# Design review: a minibinder against a Pseudoalteromonas phenolica DUF3630 domain-containing protein

Target sequence: MTQITFNTEFKFLQIAPDFFPEADEFSFWGQIFLNHNTISILETSEGADRHQIRFCWQGQNFNLNFEHYSDSLWISSEGIEAELLLEPLQLFLLSTFS

Starting binder, 82 residues: LPNEKYVATVVVPSEQASFDATAEEVERDGEYSTFRITYTDDNGKTKTVRAELKNIEGGRPRYAAAVDEDTGEVVLVRVQLA

Modelled complex:
């Protein structure tokens, strides 16, 4: 079961799946994770250690981030209006788990 | 070929849709296996795609892209042991 925790101090969503994707699987895992009618995937970017999928939800932009060496997965917001949507986004994503 | 049972999910990004699917491992070569993945689309049409995935172990799912042979579209697949 994937866990999503809202970090109130630093304003991001921590994501903890049962199995972290490998670096070359992140793009596929992340696009599947974000595959909802209300989410639009904008772009992906790949680095040596950090991978990112930029997406839009409720008119605001976010980043799904993966750092392979630390097995860290988190969603960060782009700007204050998006930041205010992090907790609603957490609840939405959790509601799609069945 | 291994006599394992697999379940899969196929995601079609152009349709923003996901489908439950069955998967059969048809070849294993080193660290990768080729799967035949079969699902039924929204129109009731049975579709088959082939994907190469890293070997599946236990409850660990694997992820890859594949090309839908009928449409030429890239689809995403998740496969795990049943």
């Amino acid at each position: 079961m994937t866990q999503i925790t809202f970090n109130t101090e630093f304003k991001f969503l921590q994501i903890a799946p049962d199995f972290f994707p490998e670096a070359d699987e992140f793009s596929f895992w992340g696009q599947i994770f974000l595959n909802h009618n209300t989410i639009s995937i904008l772009e992906t970017s790949e680095g040596a250690d950090r991978h990112q999928i930029r997406f839009c939800w409720q008119g605001q932009n976010f980043n799904l981030n993966f750092e392979h060496y630390s097995d860290s997965l988190w969603i960060s917001s782009e700007g204050i209006e998006a930041e205010l949507l992090l907790e609603p986004l957490q609840l939405f994503l959790l509601s799609t788990f069945s | 070929l291994p006599n394992e049972k697999y379940v899969a999910t196929v995601v079609v990004p152009s349709e923003q849709a996901s489908f439950d699917a069955t998967a059969e491992e048809v070849e294993r070569d080193g660290e990768y296996s080729t799967f035949r993945i079969t699902y039924t689309d929204d129109n009731g049409k049975t579709k088959t795609v082939r994907a190469e995935l890293k070997n599946i172990e236990g409850g660990r799912p694997r992820y890859a892209a594949a090309v839908d042979e009928d449409t030429g579209e890239v689809v995403l697949v998740r496969v795990q042991l049943a």

The site was a helical stretch of the target and its flanking loops, with acidic E22, D24 and E25 beside hydrophobic F19, F28, W29 and I32. The binder met it with several strands and a loop. All structures were predicted, and each effect on binding was a computational judgment of the modelled interface, with nothing measured. Each trial mutated the template, meaning the best binder up to that point.

Trial 1. A65->S changed a strand 5 residue that rested against target F28. Adding it was predicted to make binding tighter, and it was carried forward. S65 still lay against F28. Serine adds a hydroxyl with little bulk, but no new hydrogen bond to the target appeared to explain the gain.

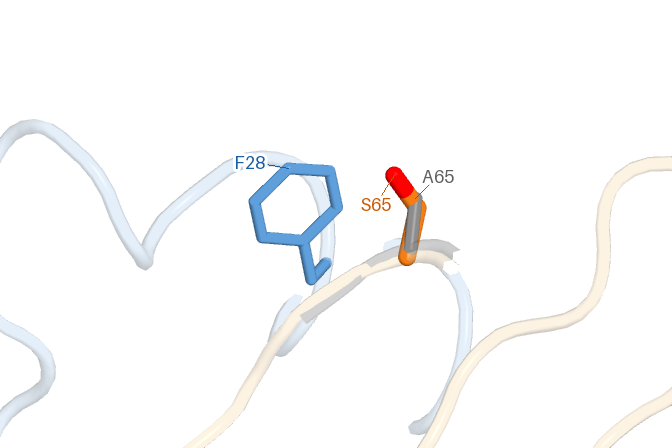
A65->S beside target F28, with the old side chain gray, the new one orange and target residues blue. The close-ups each come from a single predicted structure, whose polar contacts are dashed; the description keeps to bonds found in a majority of the models.

Trial 2. V77->Y enlarged a strand 6 residue that only grazed target I32. Predicted binding deteriorated. The tyrosine made no more of I32 than valine had, although binder Y63 picked up target F28. The ring may have disturbed the binder's own packing.

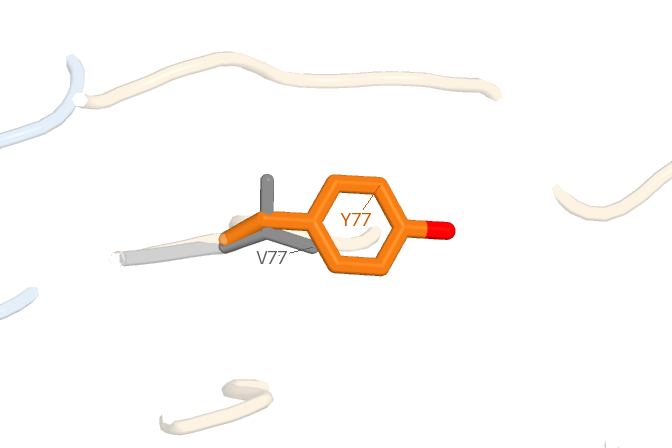
V77->Y, with no target residue near enough to draw.

Trial 3. Y32->H, L76->S and V77->F came together. Binder Y32, on strand 3, had brushed target D24; L76 had packed against target Q31 and I32, and V77 had grazed I32. Affinity probably sank far below the template's. S76 touched F28 and hydrogen-bonded to Q31 but gave up I32, while H32 held no steady contact and F77 stayed marginal. Binder Y63 gained F28, and binder Q16 lost its bond to the target H36 backbone. Removing leucine's hydrophobic cover was one plausible cause.

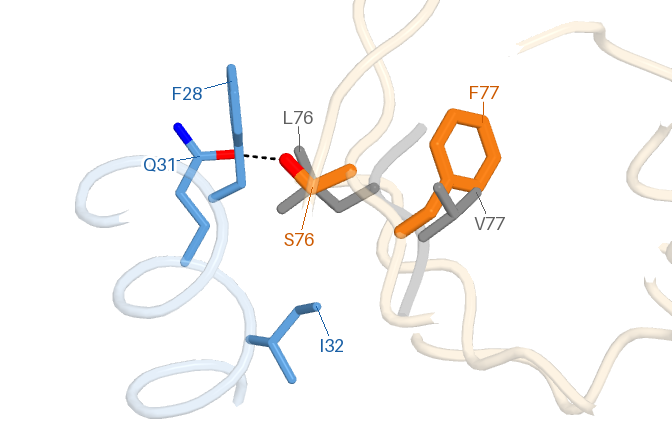
L76->S and V77->F with target F28, Q31 and I32.

Trial 4. P13->L, L76->M and R78->Q altered a loop proline with no steady target contact, the leucine on target Q31 and I32, and a strand 6 arginine skimming I32. The variant lost to the template on predicted affinity. L13 reached Q31, M76 lay on F28 and I32, and Q78 remained peripheral. Binder Y63 slipped off I32, which may have outweighed the new packing.

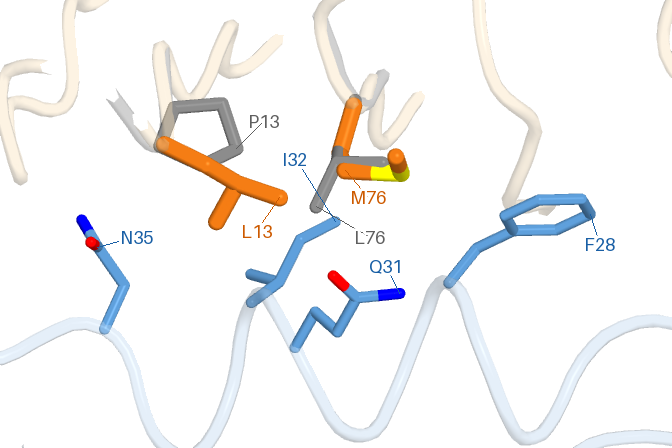
L76->M and P13->L with target F28, Q31, I32 and N35.

Trial 5. A64->I and R78->L replaced residues that lightly touched target F28 and I32, respectively. With both, the complex was expected to be much less stable. No reliable binding pose emerged. Isoleucine might have crowded strand 5, but its effect could not be separated from losing the arginine.

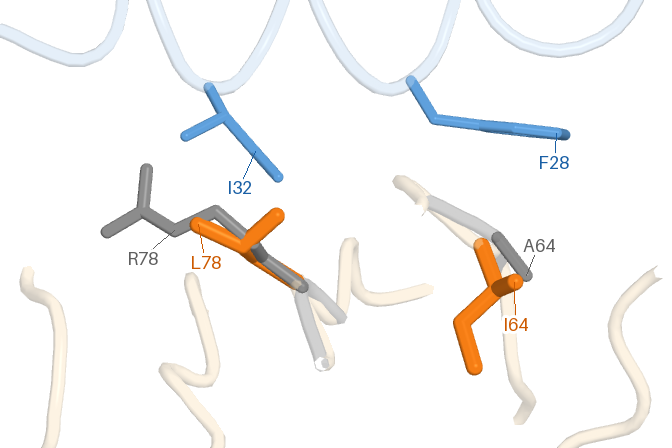
R78->L and A64->I, overlaid on the earlier pose, with target F28 and I32.

Trial 6. E52->K reversed the charge of a strand 4 residue without lasting target contact. The variant was predicted to bind about the same and was not kept. K52 found no partner either, suggesting that positive charge had to reach the target's acids to matter.

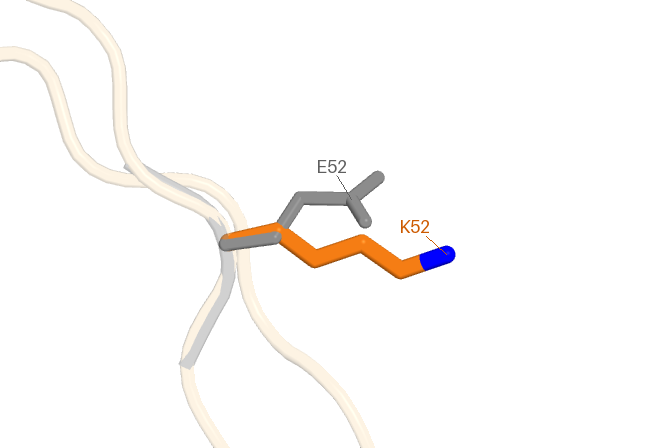
E52->K, with no target residue within drawing range.

Trial 7. Y32->L, T48->I and G59->K were combined. Binder Y32 had brushed target D24, T48 on strand 4 had no steady contact, and G59 in the loop had just reached target F19. Adding them was predicted to tighten binding, and all three entered the template. L32 and I48 made no steady contact, while K59 packed against F19. Lysine's long hydrocarbon stem suits an aromatic ring and may have helped, though it was never tested alone.

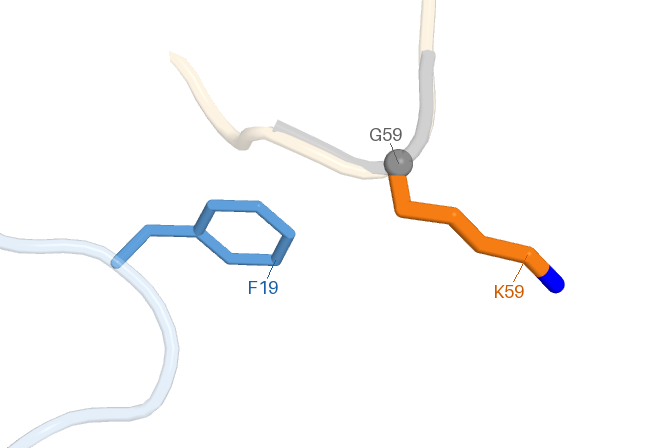
G59->K beside target F19.

Trial 8. P2->N and E15->T changed two loop residues, neither in regular contact with the target. Predicted binding improved, and both were retained. The new side chains also stayed off the target, but binder Q16 gained a backbone hydrogen bond to target N35. The benefit was possibly indirect, through repositioning of Q16 or removal of a negative charge from a binder facing an acidic site.

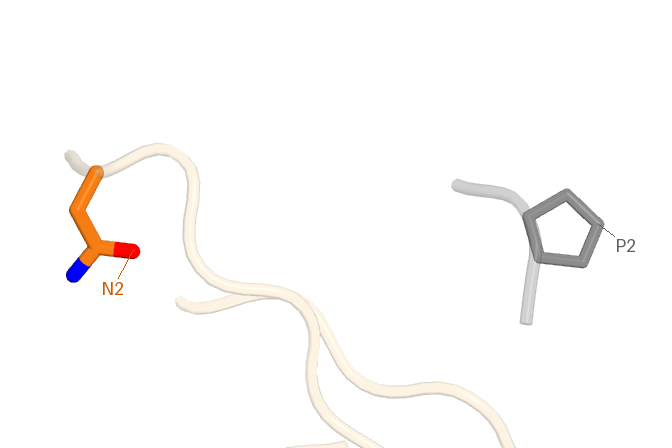
P2->N, with the old binder overlaid on the new pose and no target residue close enough to show.

Trial 9. P13->Y, Q16->G and K54->H came next. P13 had skimmed target Q31, and Q16 on strand 2 had hydrogen-bonded to N35 and the backbones of H36 and I39. K54 on strand 4 had packed on E22 and E25 and formed salt bridges with E22 and D24. Affinity probably fell below the template's. Y13 stayed marginal, and G16 kept only the N35 bond. H54 still packed among the acids and hydrogen-bonded to D24, but without salt bridges, as expected of a mostly neutral side chain. Binder V11 also left I32 and N35, and K59 left F19, so several losses could have contributed.

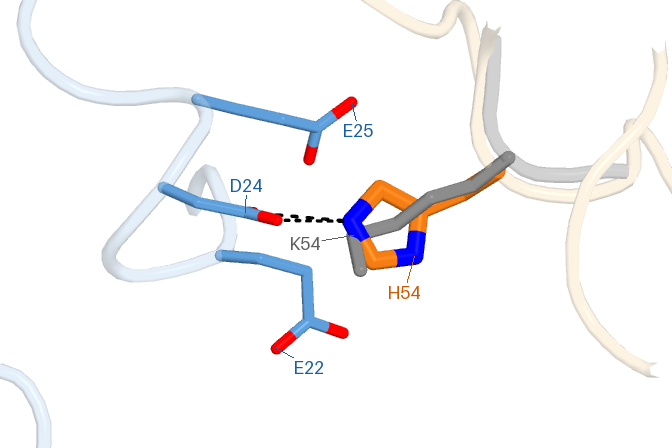
K54->H among target E22, D24 and E25.

Trial 10. P61->L, R62->I and R78->Q removed a loop proline on target F19, a strand 5 arginine paired with E22 and E25, and the arginine now packed on I32. The variant lost heavily on computed affinity. It could not be placed on the target with confidence. Isoleucine cannot replace arginine's salt bridges, a likely cost, although the other mutations may have shared the blame.

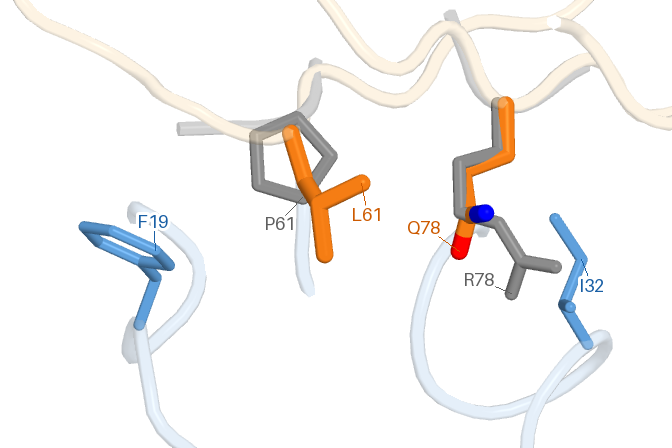
P61->L and R78->Q, overlaid on the earlier pose, with target F19 and I32.

Trial 11. K54->R exchanged the lysine bridging target E22 and D24 for another cation. The complex was expected to be about as stable as before, and the template stood. R54 kept the D24 salt bridge and the packing on E22 and E25, though both it and binder R62 now lacked a bridge to E22. The retained charge apparently sufficed.

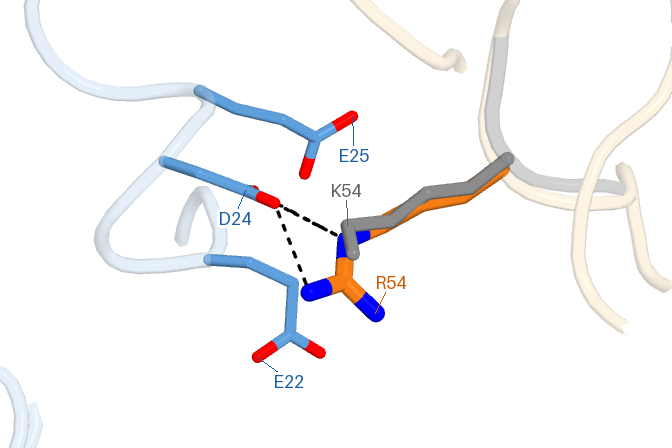
K54->R with target E22, D24 and E25.

Trial 12. R60->K changed a loop residue that lay on target F19 and hydrogen-bonded to the F20 backbone. The variant was predicted to bind about as well and was not adopted. K60 stayed on F19 and traded the hydrogen bond for a salt bridge with E22, seemingly an even exchange.

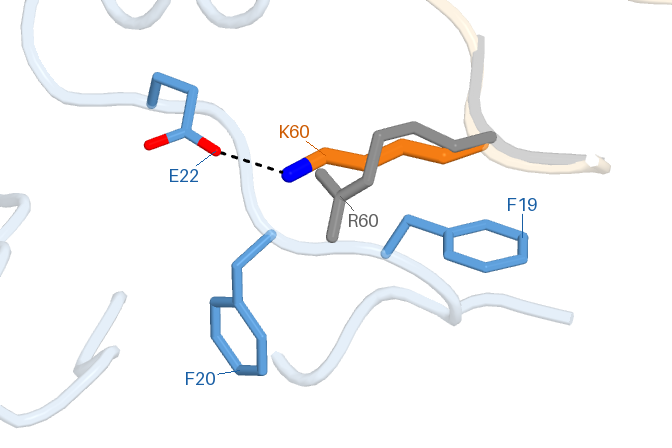
R60->K with target F19, F20 and E22.

Trial 13. A17->Y put a ring on strand 2, where alanine had only brushed target N35. Adding it was predicted to make little difference, so A17 stayed. Y17 touched N35 just as lightly, suggesting room for bulk but little to pack against.

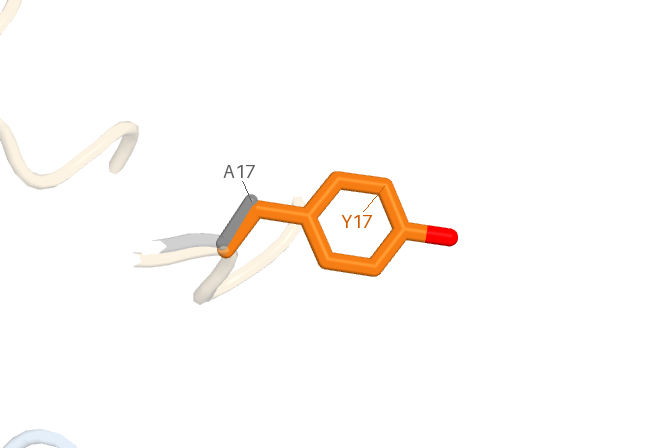
A17->Y, with no target residue near enough to show.

Trial 14. R60->Q, A64->Y and V77->F replaced the arginine on target F19 and F20 and two small residues at the fringes of F28 and I32. Predicted binding deteriorated sharply. Q60 kept F19 but lost the F20 bond, Y64 remained marginal, and F77 had no steady contact. Binder Y63 gained F28, while K54 lost its packing on E25. Unlike lysine, glutamine offered no charge in compensation, and the two rings may have strained the sheet.

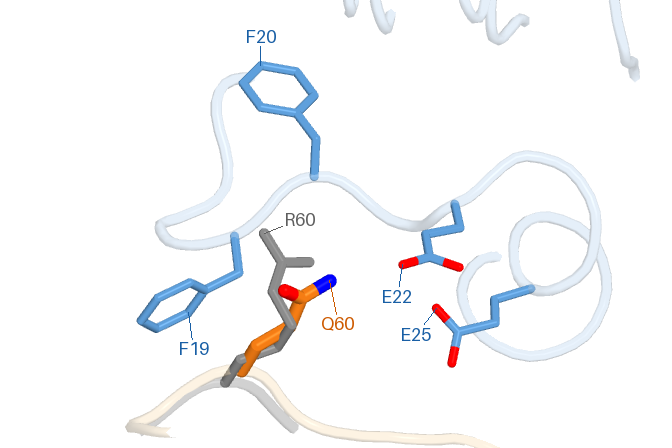
R60->Q with target F19, F20, E22 and E25.

Trial 15. K59->I and R78->W replaced cations packed against target F19 and I32, respectively. Affinity probably dropped below the template's. Both replacements kept those partners, so the contacts did not explain the decline. Losing two positive charges near an acidic site may have mattered.

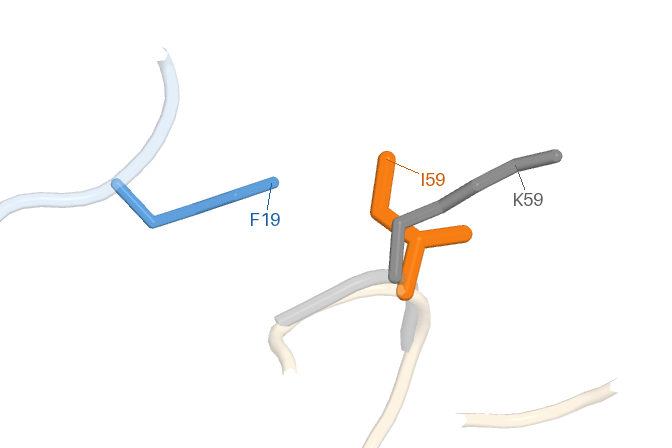
K59->I beside target F19.

Trial 16. R60->M, P61->M and V77->T altered two loop residues on target F19, the first also bonded to F20, and the valine grazing I32. The variant lost by a wide margin on predicted affinity. No dependable pose remained. Methionines supply neither arginine's charge nor proline's rigidity, which may have undone the loop's fit, though T77 could also have contributed.

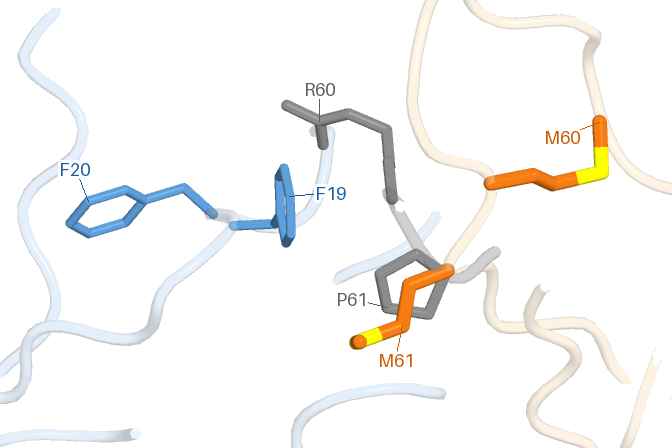
P61->M and R60->M, overlaid on the earlier pose, with target F19 and F20.

Trial 17. Y63->R replaced the strand 5 ring that packed on target E25, W29 and I32, at a position with a backbone hydrogen bond to E25. The complex was expected to be far less stable. This mutation alone left no credible pose. Arginine, despite the nearby acids, was presumably a poor substitute for a flat ring against W29 and I32.

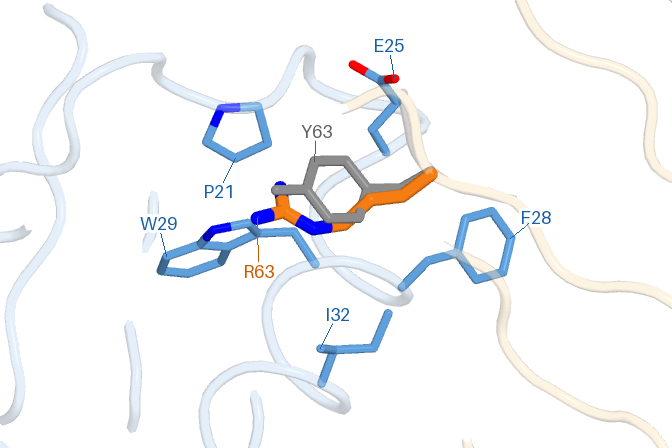
Y63->R, overlaid on the earlier pose, with target P21, E25, F28, W29 and I32.

Trial 18. V11->P changed a strand 1 residue nestled against target I32 and N35. The variant was predicted to bind much worse. P11 kept only I32. Binder V12 and S14 formed backbone hydrogen bonds with N35, and S14 another with N37, but Q16 lost its bonds to N35, H36 and I39. Proline lacks a backbone NH and probably distorted the strand, rearranging this edge of the interface.

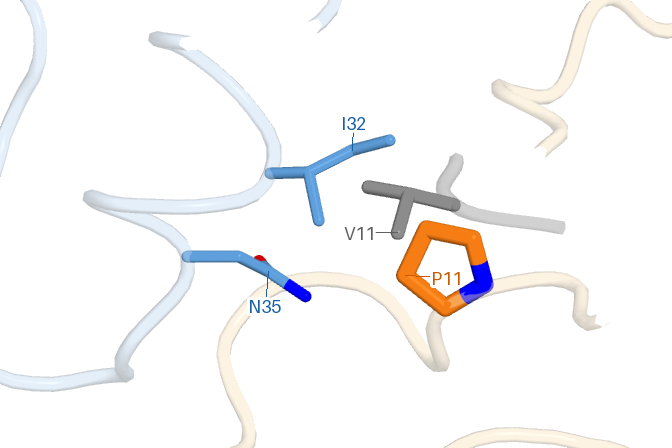
V11->P with target I32 and N35.

The best design came from trial 8 and carried P2->N, E15->T, Y32->L, T48->I, G59->K and A65->S. Its interface was modelled with confidence, and its predicted binding was far better than the starting binder's.

Final binder: LNNEKYVATVVVPSTQASFDATAEEVERDGELSTFRITYTDDNGKTKIVRAELKNIEGKRPRYASAVDEDTGEVVLVRVQLA

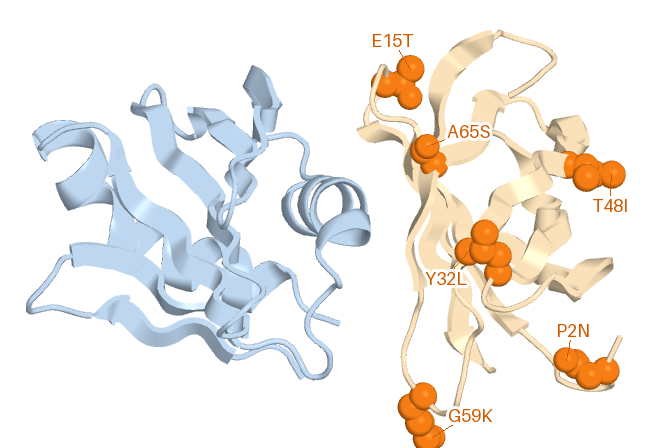
The final complex, with the target pale blue, the binder pale orange and side chains changed from the start as orange spheres.

Against this target, the predictions favored a hydrophobic center with cations beside it. Binder Y63 supplied an aromatic ring against target W29 and I32, supported by aliphatic V11 and L76 on I32 and small S65 on F28. Binder K54 and R62 paired with the target's E22, D24 and E25 cluster, and arginine served equally at 54. Target F19 was covered by binder K59, R60 and P61, with lysine acceptable at 60. At the other edge, binder Q16 provided hydrogen bonds to target N35, H36 and I39.

The predictions most clearly disfavored arginine at binder position 63, proline at 11 and tyrosine at 77. Variants that enlarged A64, replaced L76 or P61, or removed the charge at 54, 59, 60, 62 or 78 also fared worse, but each carried several mutations, so those warnings were less certain.